The surface in play is a mostly helical face of a bacterial toxin, where a tryptophan and several leucines lie among charged side chains. The binder covering it is a nanobody, which presents three loops (CDR1, CDR2 and CDR3) on a supporting framework. Every structure and every effect on binding described here is a computer prediction, with nothing measured at the bench.

Target sequence: MPEILIRPRAREDLKAIWRYTLRQWGERQADLYLQQLDHGIRSLADFPELGVPCDQIRAGYRKLHVNRHLIFYRRDDSRVEIVRVLHQAMDIESHL

Starting nanobody: EVQLVESGGGLVQPGGSLRLSCAASGFTFSDYSMAWFRQAPGKEREFVAESDTNGNTAYGASVVGRFTMSRDDSKNTVYLQMNSLRAEDTAVYYCAAFRIGPGLEITRYWGQGTLVTVSS

Backbone model:
């Protein structure tokens, strides 16, 4: 099974999402939403090709849609590397 | 032992002002985002204000323009200046500290709360 590596910038994305959700919808919703994202990320250890290829944005990248966010990652033989977690409405090219 | 101690609550007339303080101890203050929440009787806890570790502030829609949060890292204290108070601002106000660690673990601490009553 490939190892999951979360890049520092993706960790910061996840922290920002939790803080935003806390401000908008409260503590319970923020925790549940972070759990959904974490479950999506962990599913890539079992199914690393679950996300859709997005080579037009970055060669070798894939994106997995979880709720209102896109998990951008790349994979090789031994690991899945989480690059960014961006809101689905963002201008992806300017944030990658 | 972690402590967050709110003070400054009380009875105030509509249109009045109050300043809340929260003194923090037992953790590295500069590593934590600090926030104010409030809870009126029969309602869920509502976000009021946040000051993050980079000095950015954010406010709830119901208080923006009337409340100002500030942070003094040298005193491990945050403040909430509440102006133009309204009856609907009546609530227990809670100080909170939170940090998300590298493993995405959430550390959070809550104060005991200070009551603000806005009434004629």
């Amino acid at each position: 099974m490939p190892e999951i590596l979360i890049r520092p910038r993706a960790r910061e994305d996840l922290k920002a999402i939790w803080r935003y959700t806390l401000r908008q919808w409260g503590e319970r919703q923020a925790d549940l939403y972070l759990q959904q994202l974490d479950h999506g990320i962990r599913s890539l250890a079992d199914f690393p090709e679950l996300g859709v290829p997005c080579d037009q944005i970055r060669a070798g990248y894939r994106k997995l849609h979880v709720n209102r966010h896109l998990i951008f990652y790349r994979r090789d033989d031994s690991r899945v590397e989480i690059v960014r977690v961006l809101h689905q409405a963002m201008d992806i090219e300017s944030h990658l | 032992e972690v402590q967050l101690v709110e003070s400054g609550g009380g009875l105030v007339q509509p249109g009045g002002s109050l300043r809340l303080s929260c003194a923090a101890s037992g953790f590295t203050f500069s590593d934590y985002s600090m926030a104010w929440f409030r809870q009126a009787p029969g309602k869920e806890r509502e976000f009021v204000a946040e000051s993050d570790t980079n000095g950015n502030t954010a406010y709830g829609a119901s208080v923006v323009g009337r409340f100002t949060m500030s942070r003094d890292d040298s005193k491990n204290t945050v403040y909430l200046q509440m102006n133009s108070l309204r009856a609907e601002d009546t609530a227990v106000y809670y100080c909170a500290a939170f940090r998300i660690g590298p493993g995405l673990e959430i550390t959070r601490y809550w104060g005991q709360g200070t009551l603000v009553t806005v009434s004629s």

Residues are numbered sequentially along each chain, without an antibody numbering scheme. Mutations are always in the nanobody, and each step is compared with the current lead, the best design so far.

## Step 1: Positions 98 and 106

Incorporating phenylalanine 98 to threonine and isoleucine 106 to valine, both in CDR3, is predicted to boost affinity greatly. Phe98 lay against the toxin's Trp18 and Leu22, while threonine keeps only Trp18. Ile106 met Trp18 and Leu34, while valine just grazes Asp31 and Leu34.

Elsewhere, the nanobody's Glu50 and Arg108 lose salt bridges, but its framework gains contacts: Phe47 with the toxin's Leu22, and Phe37 and Arg45 with Glu27. Less bulk may let the nanobody settle differently, though this step cannot separate the mutations. The pair becomes the current lead.

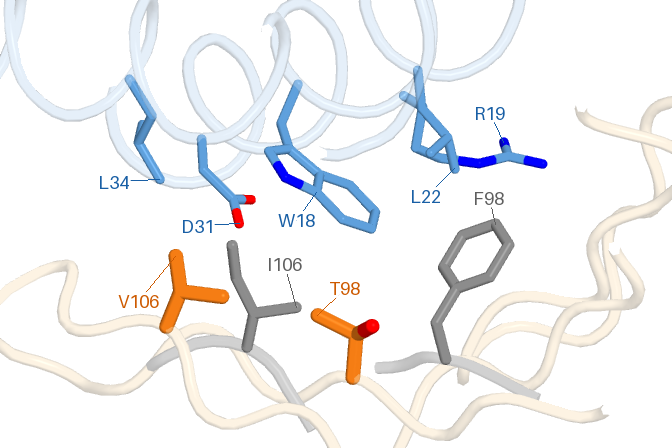
Positions 98 and 106 change to threonine and valine near Trp18, Leu22, Asp31 and Leu34, with old side chains gray, new ones orange and toxin residues blue. Here and below, any dashes link polar atoms that lie close in one sampled model; the text goes by what most predictions agree on, which may be fewer bonds.

## Step 2: Positions 50 and 58

Looking at glutamate 50 to tryptophan with alanine 58 to glutamine, both in CDR2, the predicted verdict is strongly unfavorable. In the lead, Glu50 touches the toxin's Leu22 and forms a salt bridge with Arg19, while Ala58 skims Arg19 and Arg23. The variant has no reliable docked structure. Lost charge and added bulk are both plausible causes.

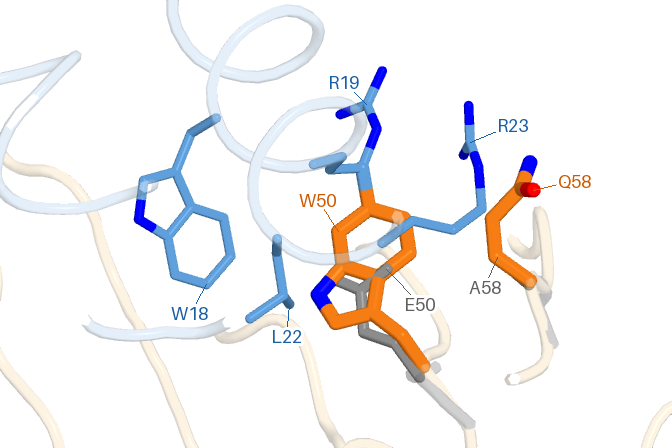
Tryptophan 50 and glutamine 58 are shown near the toxin's Trp18, Arg19, Leu22 and Arg23.

## Step 3: Tryptophan at 106

Carrying valine 106 to tryptophan, the modelled complex appears far less stable than the current lead. Valine only brushes the toxin's Asp31 and Leu34, which might suggest room to grow. With tryptophan, however, no dependable binding position emerges, so its double ring may exceed the space available.

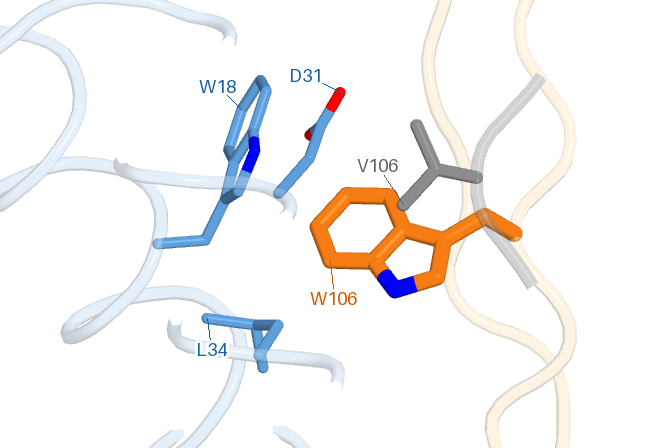
Valine 106 becomes tryptophan beside the toxin's Trp18, Asp31 and Leu34.

## Step 4: Arginine at 106

Incorporating valine 106 to arginine is expected to reduce affinity sharply. Arginine could in principle pair with the toxin's Asp31, but the placement of the whole nanobody becomes uncertain. A long, charged side chain probably fits poorly against the oily Leu34.

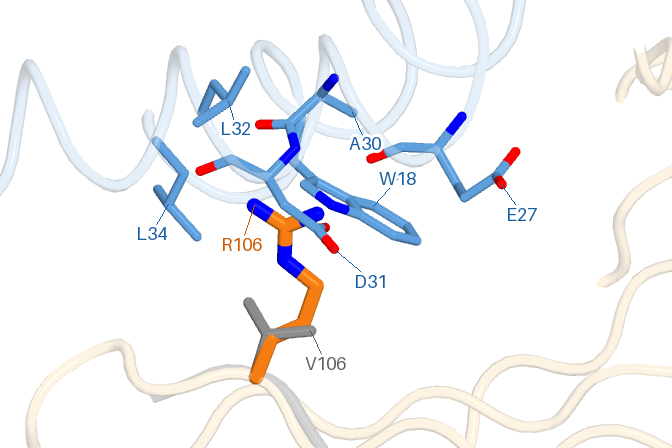
The arginine 106 variant is overlaid on the earlier design's pose, near the toxin's Trp18, Glu27, Asp31 and Leu34.

## Step 5: Isoleucine at 106

For valine 106 to isoleucine, the computed verdict is favorable. One extra carbon turns glancing contact with the toxin's Asp31 and Leu34 into real packing, apparently filling the space without crowding it.

This becomes the current lead. It also restores the original residue, leaving Thr98 as the only difference from the start, so the predicted gain in step 1 can be credited to threonine.

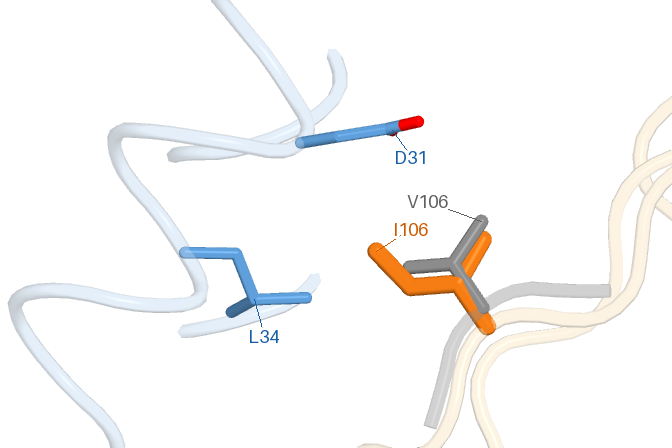
Valine 106 becomes isoleucine next to the toxin's Asp31 and Leu34.

## Step 6: Glutamate at 103

With glycine 103 to glutamate in CDR3, the modelled complex appears about as stable as the current lead. Both residues hydrogen bond to the toxin's Arg42 through the backbone, which needs no particular side chain. The new negative charge forms no salt bridge, and the lead keeps glycine.

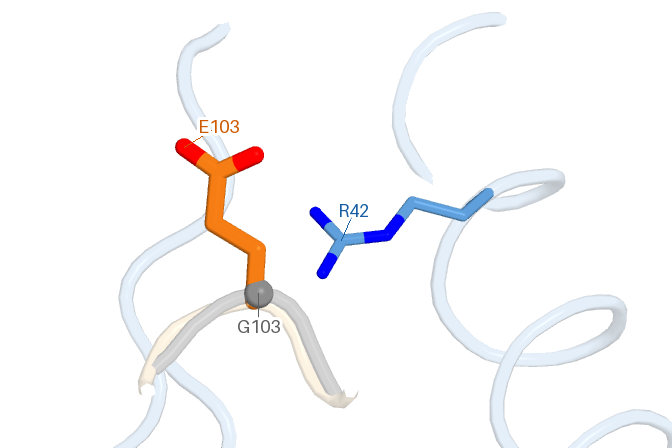
Glycine 103 becomes glutamate near the toxin's Arg42.

## Step 7: Methionine at 100

Incorporating isoleucine 100 to methionine in CDR3 is predicted to weaken binding greatly. The backbone hydrogen bond to the toxin's Arg11 survives, as does contact with Leu34, but the side chain trades Trp18 for Lys15. Flexible, unbranched methionine seems a poor substitute for compact isoleucine against the tryptophan ring.

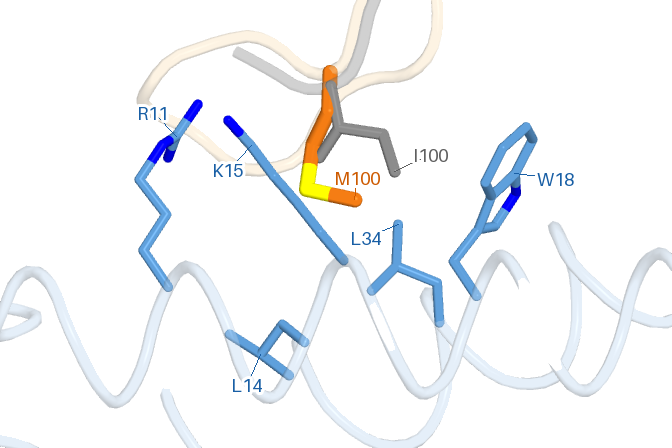
Isoleucine 100 becomes methionine among the toxin's Arg11, Lys15, Trp18 and Leu34.

## Step 8: Phenylalanine at 50

Looking at glutamate 50 to phenylalanine, the predicted verdict is unfavorable. The ring keeps contact with the toxin's Arg19 and Leu22 and adds Trp18, but cannot form glutamate's salt bridge. The nanobody's Asn56 also replaces its Asp52 in resting against Arg19. Extra nonpolar contact apparently does not repay the lost charge pairing.

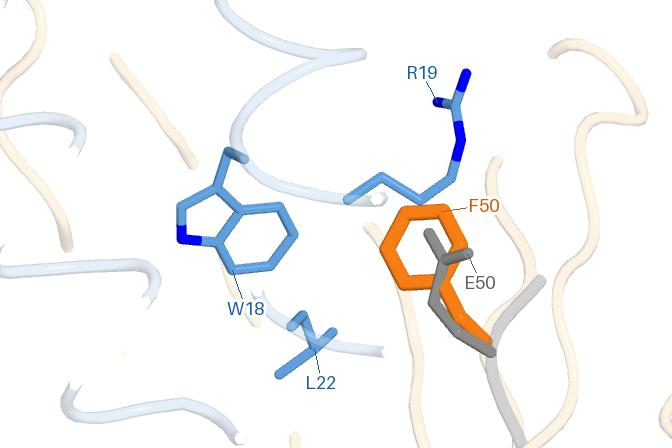
Glutamate 50 becomes phenylalanine beside the toxin's Trp18, Arg19 and Leu22.

## Step 9: Tyrosine at 50

Carrying glutamate 50 to tyrosine, the computed complex appears less stable than the current lead. Tyrosine touches the same toxin residues as phenylalanine and brings the same exchange of Asp52 for Asn56. Its hydroxyl is polar but uncharged, so the salt bridge to Arg19 is again missing. Glu50 stays.

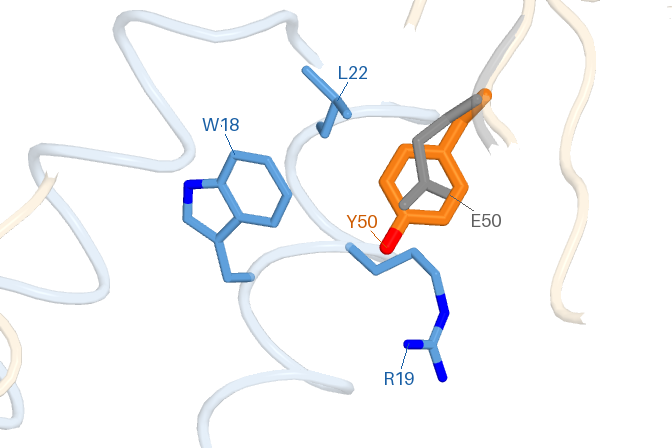
Glutamate 50 becomes tyrosine beside the toxin's Trp18, Arg19 and Leu22.

## Step 10: Positions 100 and 106

Incorporating isoleucine 100 to methionine with isoleucine 106 to tryptophan is expected to cut affinity severely. In the lead, these isoleucines share the toxin's Leu34, with Ile100 also covering Trp18 and Ile106 meeting Asp31. The variant finds no convincing docking arrangement. Each replacement fared badly alone, and neither rescues the other.

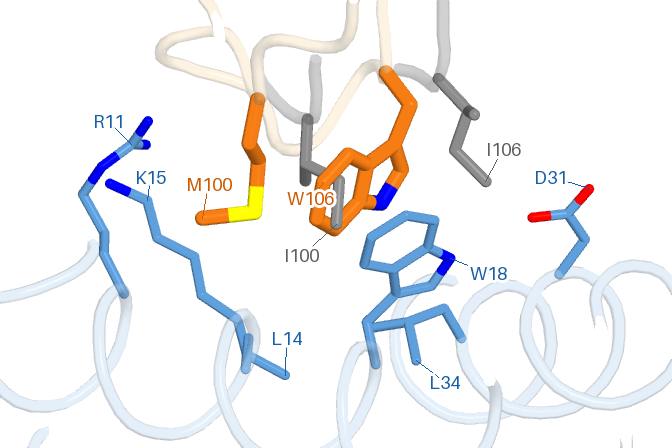
Methionine 100 and tryptophan 106 are shown near the toxin's Lys15, Trp18, Asp31 and Leu34.

## Step 11: Aspartate at 33

For serine 33 to aspartate in CDR1, the predicted verdict is favorable. Serine hardly reached the toxin's Trp18, whereas aspartate forms a salt bridge with Arg19. The nanobody's Thr53 gains a hydrogen bond to that arginine, while its Glu50 lets go of Arg19 and Leu22. The rearranged polar network seems to suit Arg19 better, and this design becomes the current lead.

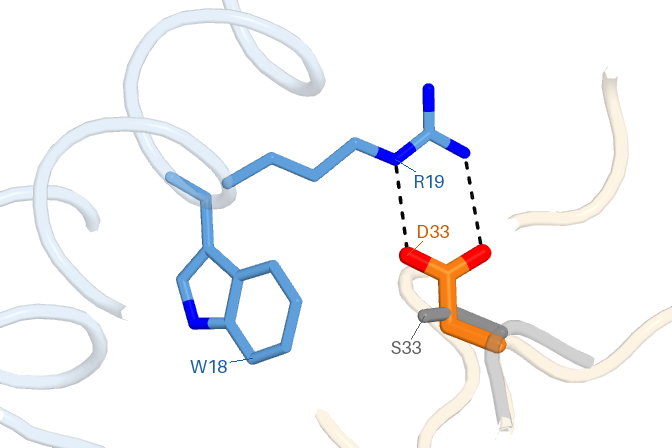
Serine 33 becomes aspartate near the toxin's Trp18 and Arg19.

## Step 12: Leucine at 100

Carrying isoleucine 100 to leucine, the modelled complex appears much less stable than the current lead. Leucine keeps the toxin's Leu34 and makes a backbone hydrogen bond to Arg11, but like methionine it leaves Trp18 for Lys15. Leucine and isoleucine are the same size, which suggests that branching close to the backbone matters here.

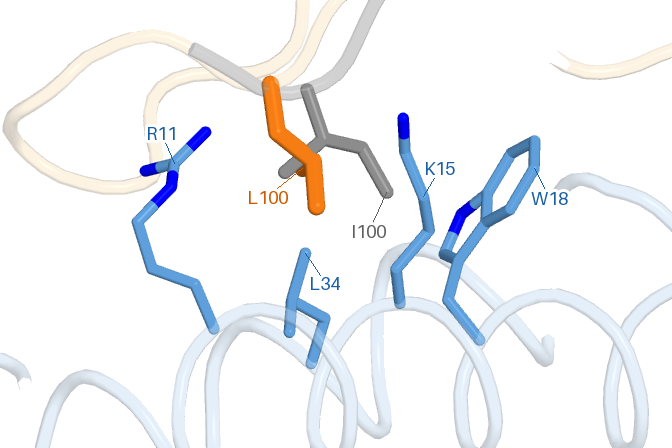
Isoleucine 100 becomes leucine among the toxin's Arg11, Lys15, Trp18 and Leu34.

## Step 13: Positions 101 and 104

Incorporating glycine 101 to lysine and leucine 104 to phenylalanine, both in CDR3, is predicted to reduce affinity greatly. Lysine, like glycine, makes only faint contact with the toxin's Arg11. Phenylalanine retains leucine's contacts with Ile6, Leu14 and Asp38, and adds Arg11 and Leu34. The contacts do not explain the drop, and either mutation could be responsible.

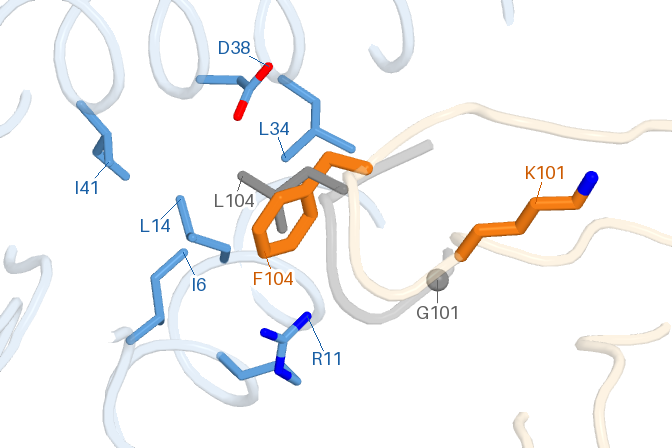
Lysine 101 and phenylalanine 104 are shown with the toxin's Ile6, Arg11, Leu14, Leu34 and Asp38.

## Step 14: Histidine at 108

Looking at arginine 108 to histidine in CDR3, the computed verdict is strongly unfavorable. Arginine lies along the toxin's Glu27 and forms a salt bridge with Asp31. Histidine is shorter and mostly uncharged at neutral pH, and the variant cannot be placed with confidence. This acidic patch probably needs arginine's reach and charge.

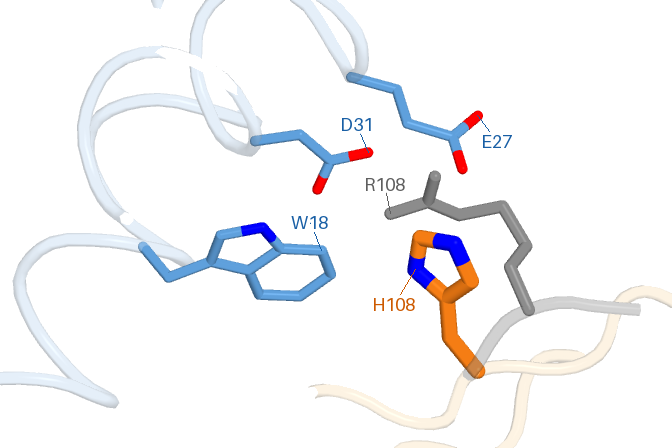
Arginine 108 becomes histidine near the toxin's Trp18, Glu27 and Asp31.

## Step 15: Tyrosine at 104

With leucine 104 to tyrosine, the predicted complex appears far less stable than the current lead. Tyrosine keeps the toxin's Ile6 and Leu14, adds Leu34 and hydrogen bonds to Arg11, but loses Asp38. A broad ring may fit less comfortably than leucine despite its wider reach, which would also be consistent with step 13.

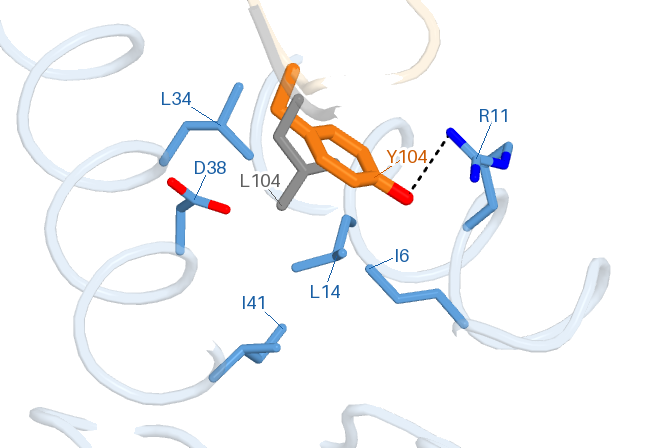
Leucine 104 becomes tyrosine among the toxin's Ile6, Arg11, Leu14, Leu34 and Asp38.

## Step 16: Positions 53 and 100

Incorporating threonine 53 to isoleucine in CDR2 with isoleucine 100 to phenylalanine is expected to lower affinity sharply. Position 53 loses its hydrogen bond to the toxin's Arg19 and makes no lasting contact. Phe100 keeps Trp18 and Leu34 and adds Lys15.

The nanobody's Asp33 and Glu50 gain salt bridges, while its Phe37 and Asp52 lose packing contacts. The missing hydrogen bond, the bulkier ring or both could be at fault.

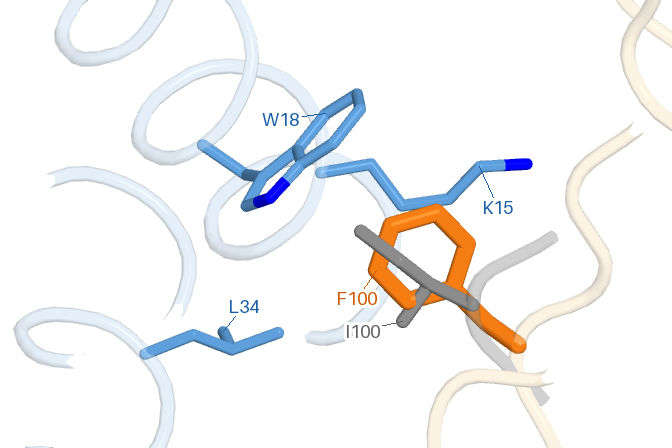
Isoleucine 100 becomes phenylalanine beside the toxin's Lys15, Trp18 and Leu34.

## Step 17: Arginine at 53

For threonine 53 to arginine, the modelled verdict is unfavorable. The hydrogen bond to the toxin's Arg19 disappears, and the new positive charge sits close to Lys15, where repulsion is likely. The nanobody's Glu50 regains contact with Arg19, but the lead keeps threonine.

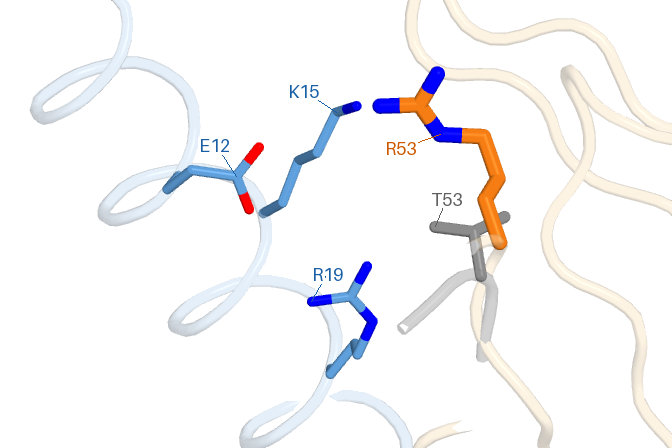
Threonine 53 becomes arginine near the toxin's Glu12, Lys15 and Arg19.

## Step 18: Glutamate at 52

Carrying aspartate 52 to glutamate in CDR2, the computed complex appears about as stable as the current lead. Both acids rest against the toxin's Arg19 and form a salt bridge with it, so the extra length seems tolerated. Asp52 stays.

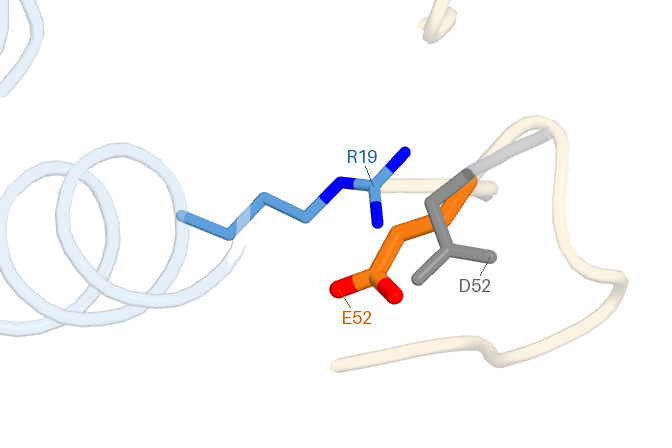
Aspartate 52 becomes glutamate beside the toxin's Arg19.

## What this toxin wants from a binder

The best design overall is the one from step 11, which differs from the start by phenylalanine 98 to threonine and serine 33 to aspartate. Its interface is modelled with confidence, and it is predicted to bind far better than the starting nanobody.

Final nanobody: EVQLVESGGGLVQPGGSLRLSCAASGFTFSDYDMAWFRQAPGKEREFVAESDTNGNTAYGASVVGRFTMSRDDSKNTVYLQMNSLRAEDTAVYYCAATRIGPGLEITRYWGQGTLVTVSS

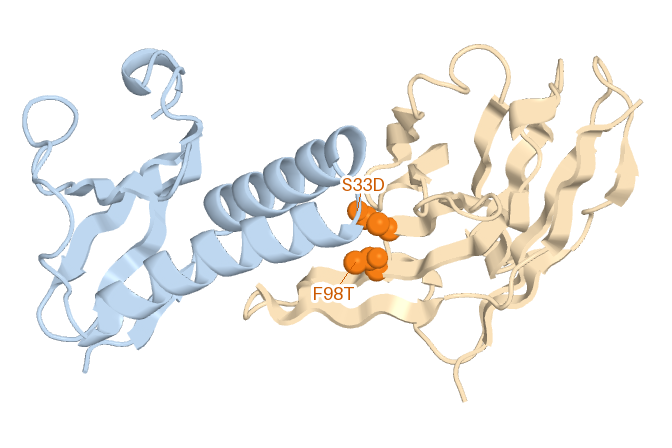
The final complex shows the toxin in pale blue and the nanobody in pale orange, with the side chains changed from the start as orange spheres.

On the toxin's nonpolar patch, the predictions favor modest, branched side chains in CDR3: Thr98 against Trp18, Ile100 against Trp18 and Leu34, Leu104 against Ile6 and Leu14, and Ile106 against Asp31 and Leu34. Close relatives can fall short, as leucine does at 100 and valine at 106.

Around that patch, they favor complementary charge. The toxin's Arg19 takes the nanobody's Asp33, either acid at 52 and a hydrogen bond from Thr53, while Arg23 pairs with Glu50 in the final model. The acidic Glu27 and Asp31 are met by the nanobody's Arg45 and Arg108. Framework residues Phe37, Phe47 and Trp110, never varied here, cover the area around the toxin's Leu22, Arg23 and Glu27, and position 103 contributes through its backbone.

The predictions discourage aromatic rings at nanobody positions 50, 98, 104 and 106, arginine at 53 or 106, and histidine in place of Arg108. Throughout, they favor snug shape and matched charge over simply touching more of the toxin.